Client: How does an antibody grip a site that mixes greasy aromatic rings with polar and acidic groups? My target is a hydrolase from Chloroflexota.

Target sequence: MNSLEQNSLCIDLDGTLAEITDDYSSAPPMPGAADALRTLRFNGWKIIIFTARHFNHWEITTRWLNDNHFEYDQLVFGKPTARFYIDDRGINFNGDWDSTVTKLINTSQ

Starting Fv: VH: QVQLVQSGAEVKKPGASVKVSCKASGYTFTDSGISWVRQAPGQGLEWMGVIFGKNVAYYAQKLQGRVTMTTDTSTSTAYMELRSLRSDDTAVYYCARFEDNKLDVWGQGTTVTVSS VL: DIQMTQSPSSLSASVGDRVTITCRASEDIEDSLSWYQQKPGKAPKLLIYAADSLETGVPSRFSGSGSGTDFTLTISSLQPEDFATYYCQQNYDGITFGQGTKLEIK

Here is the predicted structure of the unmutated complex.
Amino acid sequence: MNSLEQNSLCIDLDGTLAEITDDYSSAPPMPGAADALRTLRFNGWKIIIFTARHFNHWEITTRWLNDNHFEYDQLVFGKPTARFYIDDRGINFNGDWDSTVTKLINTSQ
Amino acid sequence: QVQLVQSGAEVKKPGASVKVSCKASGYTFTDSGISWVRQAPGQGLEWMGVIFGKNVAYYAQKLQGRVTMTTDTSTSTAYMELRSLRSDDTAVYYCARFEDNKLDVWGQGTTVTVSS
Amino acid sequence: DIQMTQSPSSLSASVGDRVTITCRASEDIEDSLSWYQQKPGKAPKLLIYAADSLETGVPSRFSGSGSGTDFTLTISSLQPEDFATYYCQQNYDGITFGQGTKLEIK
């Protein structure tokens, strides 16, 4: 694992940064998500947002991220939609960004 | 009247870089994206990427690592820089406004010639 | 990448003819397709977006149809100013253009 992989986070959008909704433009942000990404970046993490949305929602998604003050390094579209993701580097998001940030900052030490 | 005006023609050697500018007028610059599209002589259109305001640009996979797109919102100007130029980068480079999933207004084009 | 294949690559037609140009996507792109017209030495001009929506200021003789993988641009009665190259473009997964269809005077 090279240094870039050790210092990067691949973070889902819908259900993780944004509440799931039929209208992407008006989705409520998950509580504490924008502050969490800002804190993680301050602590040296590269933030990659990886969404199952397709590129035809790029403008709406980018505008939404701006309007809700999200800071990130890369936005990637087209994550396969699946019921479960099995990955040895996976972190299950429990809806609580404060505890998630604390865990990740302790890991980066 | 929405208008995109690009910088002038460039002649470069292989290995150099080029930075093309695109000045927007007639609309609120931060309300839409700017996309870059190139066309080699006698060839079709090739999308290079898109940027929206100060956000991170979304690049065509083929060009990832060689292209940087930026904006200066105070001057309503978009920039595209292509590095490590090769002869097959010779093309007309267009900027176009990206709004509602369409490229609705185009700049006049900037010819970049890469030759030894 | 989603590949866009246009047919035919070129055609000759007369003023007044009805012309159809097709575009096939390598995978389902819903209605995420636009059509552009380009004349020599000029930037492309948007004609149709969202498969079948006419851009403001484009003559009503231009129409688009299709969804999924198969799309058509129709010019109902060809005019002298319509001789150009036509490109389809998807924006479902990045942006990809078709190879172009050159429409020439017969």
């Amino acid at each position: 694992m090279n240094s870039l992989e050790q210092n990067s986070l691949c973070i889902d959008l819908d259900g993780t940064l944004a509440e799931i909704t039929d209208d992407y433009s008006s989705a409520p942000p998950m509580p504490g998500a924008a502050d969490a990404l800002r804190t993680l970046r301050f602590n040296g993490w590269k933030i990659i947002i990886f969404t199952a949305r397709h590129f035809n929602h790029w403008e709406i998604t980018t505008r939404w991220l701006n309007d809700n003050h999200f800071e990130y390094d890369q936005l990637v579209f087209g994550k396969p939609t699946a019921r479960f993701y099995i990955d040895d580097r996976g972190i299950n998001f429990n809806g609580d960004w404060d505890s998630t940030v604390t865990k990740l900052i302790n890991t980066s030490q | 009247q929405v208008q995109l005006v690009q910088s002038g023609a460039e002649v470069k050697k292989p290995g150099a870089s080029v930075k093309v500018s695109c000045k927007a007028s007639g609309y609120t610059f931060t309300d839409s994206g700017i996309s870059w599209v190139r066309q080699a002589p006698g060839q079709g259109l090739e999308w290079m990427g898109v940027i929206f305001g100060k956000n991170v640009a979304y690049y065509a996979q083929k060009l990832q690592g060689r292209v940087t797109m930026t904006t200066d919102t105070s001057t309503s100007t978009a920039y595209m820089e292509l590095r490590s130029l090769r002869s097959d980068d010779t093309a007309v480079y267009y900027c176009a406004r990206f709004e509602d999933n369409k490229l609705d207004v185009w700049g006049q084009g900037t010819t970049v010639t890469v030759s030894s | 990448d989603i590949q866009m294949t246009q047919s035919p690559s070129s055609l000759s037609a007369s003023v007044g003819d009805r012309v159809t140009i097709t575009c096939r996507a390598s995978e389902d792109i819903e209605d995420s397709l636009s059509w552009y017209q380009q004349k020599p030495g000029k930037a492309p001009k948007l004609l149709i977006y969202a498969a079948d929506s006419l851009e403001t200021g484009v003559p009503s003789r231009f129409s688009g149809s299709g969804s999924g993988t198969d799309f058509t641009l129709t010019i109902s009665s060809l005019q002298p100013e319509d001789f150009a190259t036509y490109y389809c473009q998807q924006n479902y997964d990045g942006i990809t253009f078709g190879q172009g269809t050159k429409l020439e005077i017969k």

Consultant: It must cover the rings while giving nearby polar groups partners to replace water. The target presents H54, F55 and N56 on a loop, W58 and E59 on a helix, and Q74 to F77 on a strand. Nothing here is measured: structures and outcomes alike come from a computer model. Numbering is sequential along the heavy chain (HC) and light chain (LC). Each mutant is compared with the parent, the best design so far.

Client: What does HC D100S do?

Consultant: It is predicted to boost binding and becomes the parent. This CDR-H3 aspartate sat close to target E59, acid against acid. Serine keeps the backbone hydrogen bond to E59 and adds another, probably trading repulsion for attraction, though the pose also shifts.

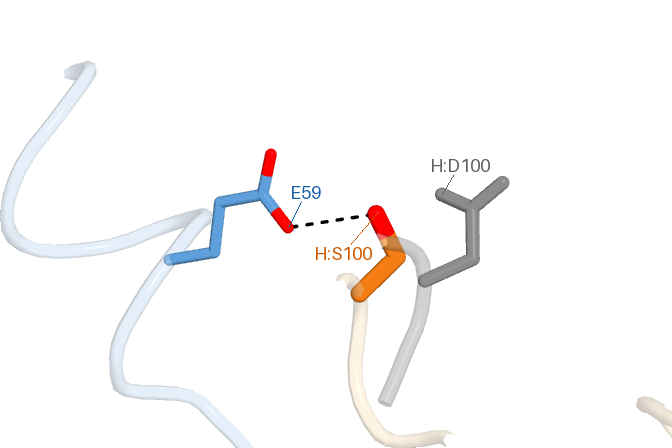
HC D100S beside target E59, with the old side chain gray, the new one orange and the target blue. Each close-up shows one of several predicted models, with close polar atoms joined by dashes; only those that persist from model to model count as bonds in the text.

Client: And HC G53P/V56E, in CDR-H2?

Consultant: The modelled interface improves, and both mutations carry forward. Proline packs against target W58, where glycine made no steady contact. Valine only rested on target Q74, whereas glutamate hydrogen-bonds to it and touches V76. Either mutation could be responsible.

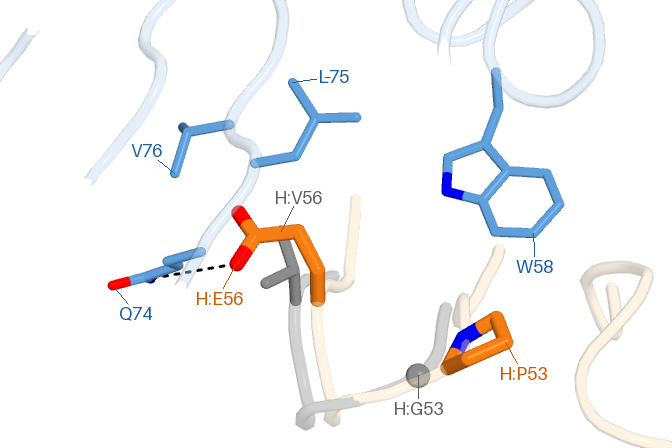
HC G53P/V56E with target W58, Q74, L75 and V76.

Client: What about LC Y92S?

Consultant: Computed binding holds steady, so the parent stays. In this parent the CDR-L3 tyrosine only grazes target H54 and N56, as does serine, so the ring seems dispensable.

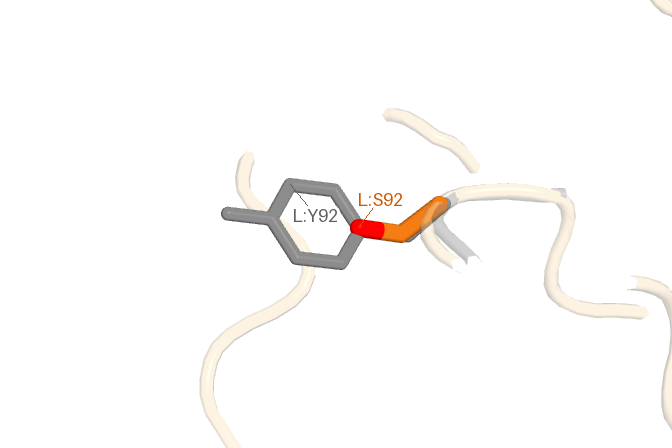
LC Y92S, with no target residue near enough to draw.

Client: HC Y58F?

Consultant: That is expected to reduce affinity sharply. Both rings lie against target F55 and F77, but only tyrosine hydrogen-bonds to the F77 backbone. HC E56 picks up a bond to that backbone, apparently a poor substitute. The CDR-H2 hydroxyl looks like an anchor.

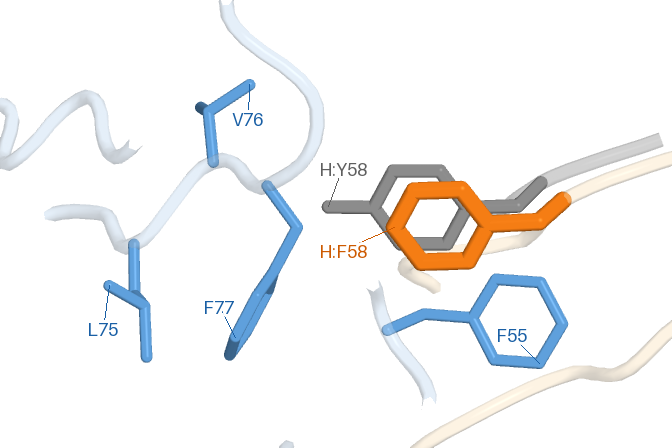
HC Y58F with target F55, L75, V76 and F77.

Client: How does HC F52N/P53A with LC I95L fare?

Consultant: It is less likely to bind, by the model. HC N52 keeps target W58 but loses F55, and HC A53 gives up proline's contact with W58. LC L95 gains packing on F55, yet the pose shifts and HC Y58 and S100 each lose a hydrogen bond. Poorer cover of the rings is a plausible cause.

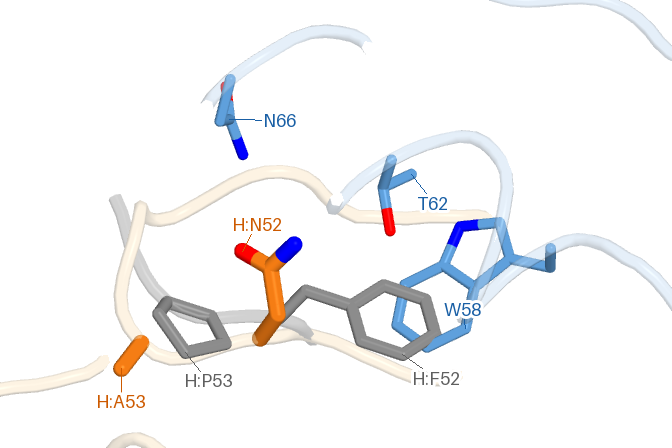
HC F52N/P53A with target W58, T62 and N66, the old binder laid onto the new pose.

Client: HC S32A/F52L with LC N91T?

Consultant: Computed binding goes up, making this the parent. HC L52 contacts target W58 and F77, where phenylalanine met F55 and W58. HC A32 still just brushes W58, and LC T91 keeps the backbone bond to target N56. Elsewhere, HC F98 gains W58 and LC I95 gains F55, while HC S100 loses its extra bond to E59. Better nonpolar fit may explain it, but no mutation is isolated.

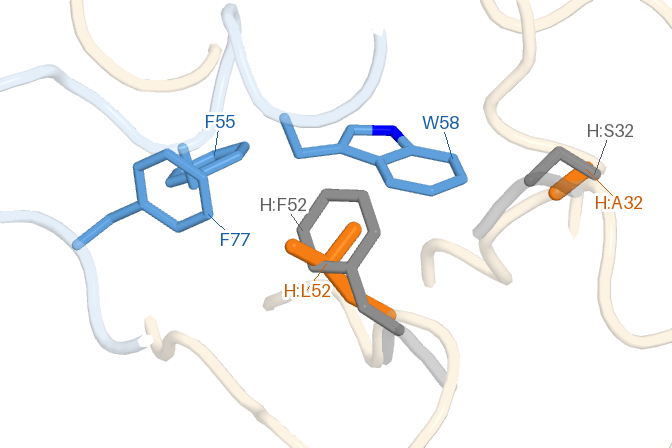
HC S32A/F52L with target F55, W58 and F77.

Client: What happens with LC Y92S/G94D?

Consultant: The modelled interface deteriorates. Position 92 stays peripheral, but the backbone bond at 94 moves from target N56 to H54. LC D93 stops packing on H54, and LC I95 leaves target F55. Since Y92S was neutral earlier, suspicion falls on G94D.

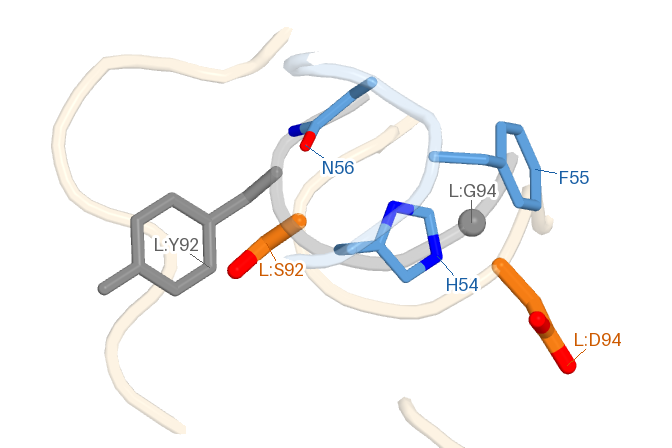
LC Y92S/G94D with target H54, F55 and N56.

Client: HC F98Y with LC Y92S/D93G?

Consultant: Predicted affinity is about the same, and the parent is kept. In CDR-H3, tyrosine preserves the packing on target F55 and W58 and adds a hydrogen bond to N56. LC G93 gives up aspartate's bond and packing with target H54. These changes might cancel, or each matter little.

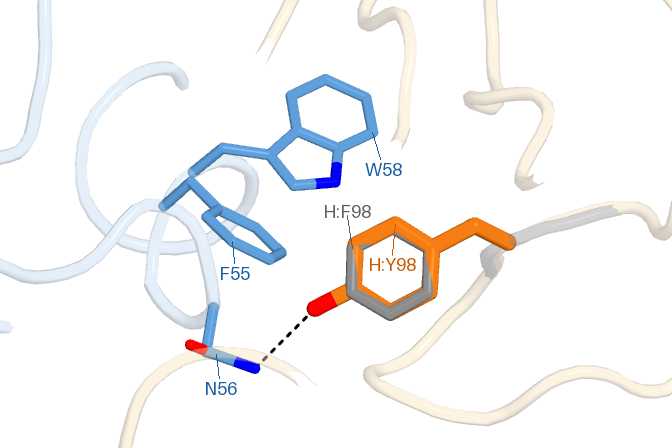
HC F98Y with target F55, N56 and W58.

Client: LC D93G/G94D?

Consultant: This pair is predicted to diminish binding. LC D94 takes over hydrogen bonding to target H54, but the glycine's bond to N56 goes, along with HC N101's bond to N56 and LC I95's contact with F55. Adjacent acid positions seem not to be interchangeable.

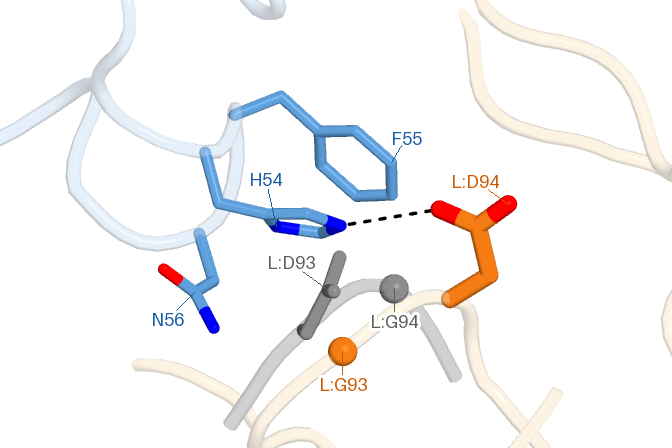
LC D93G/G94D with target H54, F55 and N56.

Client: And LC Y92S/D93G?

Consultant: Computed binding is essentially unchanged. Both new residues only skim the target loop, so LC D93's hold on target H54 appears expendable. Since the result was similar with HC F98Y included, that mutation looks neutral too.

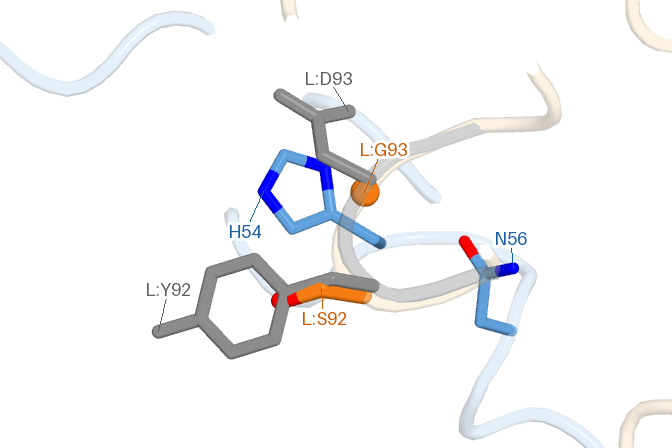
LC Y92S/D93G with target H54 and N56.

Client: HC E99I with LC D93G/G94D?

Consultant: Computed binding goes down. Isoleucine removes a negative charge near target E59 but hardly touches it. The LC pair disturbs the same N56 and F55 contacts as before, and any relief of repulsion fails to make up for it.

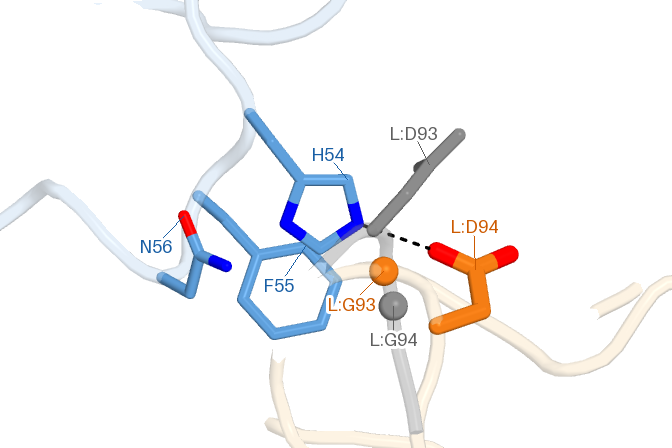
LC D93G/G94D with target H54, F55 and N56.

Client: What of HC S100R/N101L with LC D93V?

Consultant: The model makes it less likely to bind. Arginine keeps the backbone bond to target E59 but forms no salt bridge. HC L101 and LC V93 touch target N56 and H54, respectively, without the old hydrogen bonds. As D93 seemed expendable, leaving N56's amide short of a partner may be the greater cost.

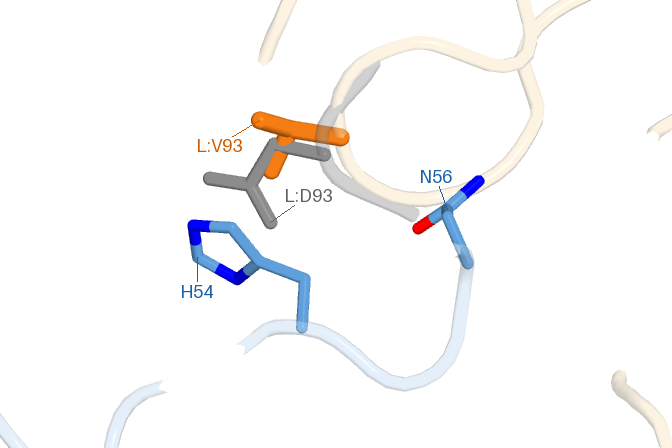
LC D93V with target H54 and N56.

Client: LC G94D alone?

Consultant: It is expected to reduce affinity. Aspartate bonds to target H54 instead of N56, HC N101 loses its N56 bond, and LC I95 comes off F55. A new backbone bond from LC Y92 to N56 does not rescue it. This one mutation could account for the losses in all its combinations, perhaps because the loop needs glycine's small size or flexibility.

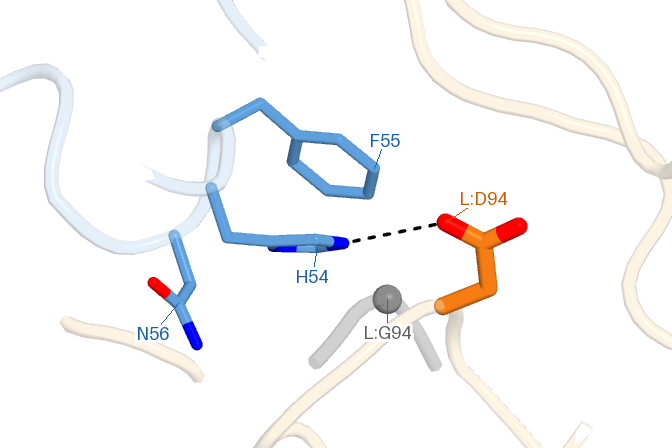
LC G94D with target H54, F55 and N56.

Client: HC F98E/N101S with LC Y92N?

Consultant: Computed binding drops steeply. HC E98 loses the ring's packing on target F55 and W58, and HC S101 no longer bonds to N56. LC 92 remains marginal. Replacing a ring with a charge beside aromatic residues is probably costly, though the lost bond may contribute.

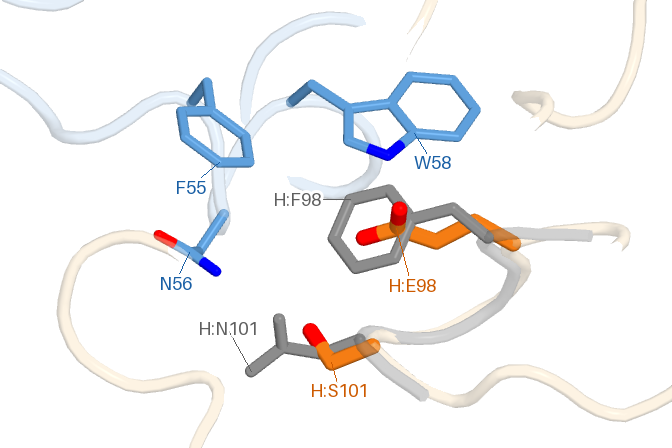
HC F98E/N101S with target F55, N56 and W58.

Client: HC D31E/Y58H/F98N?

Consultant: The modelled interface deteriorates badly, and no placement is reliable enough to read new contacts from. HC D31 was peripheral, while Y58 and F98 both covered target F55, so losing those two together is the likely cause.

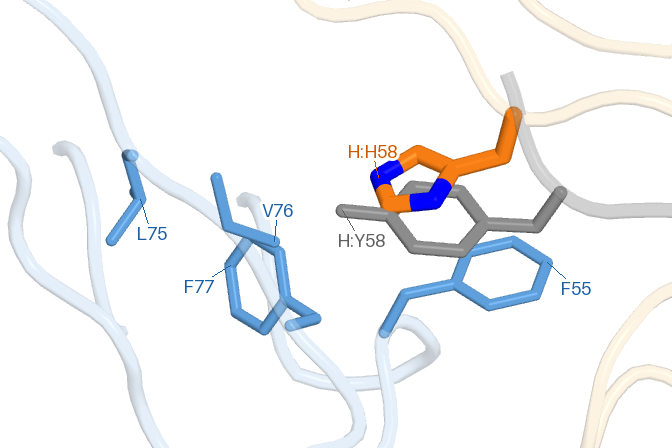
HC Y58H with target F55, L75, V76 and F77.

Client: HC L52R with LC Y92N/I95T?

Consultant: It is predicted to diminish binding greatly. Arginine keeps target W58 and gains a salt bridge to E59, but loses F77, and HC P53 slips off W58. LC T95 scarcely reaches target F55, which isoleucine covered, and LC 92 stays at the edge. The salt bridge apparently cannot repay the lost nonpolar contact.

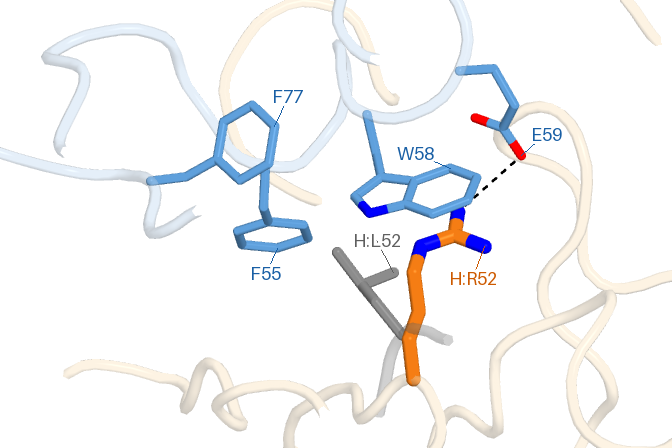
HC L52R with target F55, W58, E59 and F77.

Client: Which design comes out best?

Consultant: The one carrying HC S32A/F52L/G53P/V56E/D100S and LC N91T. It is expected to bind far better than the starting Fv, and its interface is confidently modelled.

Final Fv: VH: QVQLVQSGAEVKKPGASVKVSCKASGYTFTDAGISWVRQAPGQGLEWMGVILPKNEAYYAQKLQGRVTMTTDTSTSTAYMELRSLRSDDTAVYYCARFESNKLDVWGQGTTVTVSS VL: DIQMTQSPSSLSASVGDRVTITCRASEDIEDSLSWYQQKPGKAPKLLIYAADSLETGVPSRFSGSGSGTDFTLTISSLQPEDFATYYCQQTYDGITFGQGTKLEIK

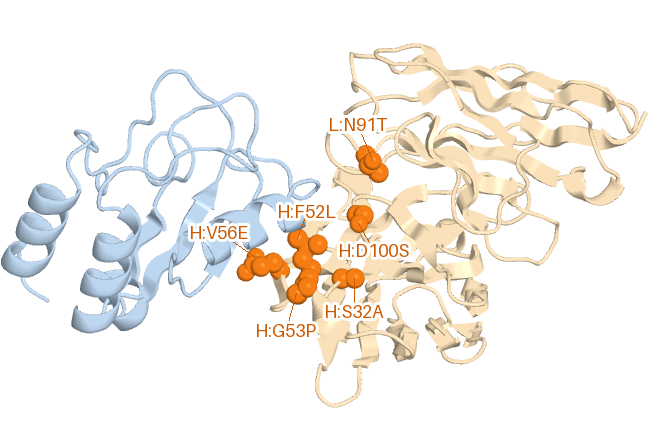
The final complex, target pale blue and binder pale orange, with side chains that differ from the start as orange spheres.

Client: So what does this target want from a binder?

Consultant: The predictions favor nonpolar cover for target F55, W58 and F77. That means tyrosine at HC 58, whose hydroxyl reaches the target backbone, and phenylalanine or tyrosine at HC 98. Around them sit HC W47, V50, L52 and P53 and LC I95, although the evidence for positions 52, 53 and 95 comes from combined mutations.

At the rim, they favor serine over aspartate at HC 100 beside target E59, and glycine at LC 94 beside target N56. HC N101 and E56 supply hydrogen bonds to target N56 and Q74, with less certain individual value. LC 92 and 93 tolerate smaller residues.

The model argues against removing the HC Y58 hydroxyl, putting aspartate at LC 94, or trading ring-covering side chains for small polar or charged ones, even when that gains a salt bridge.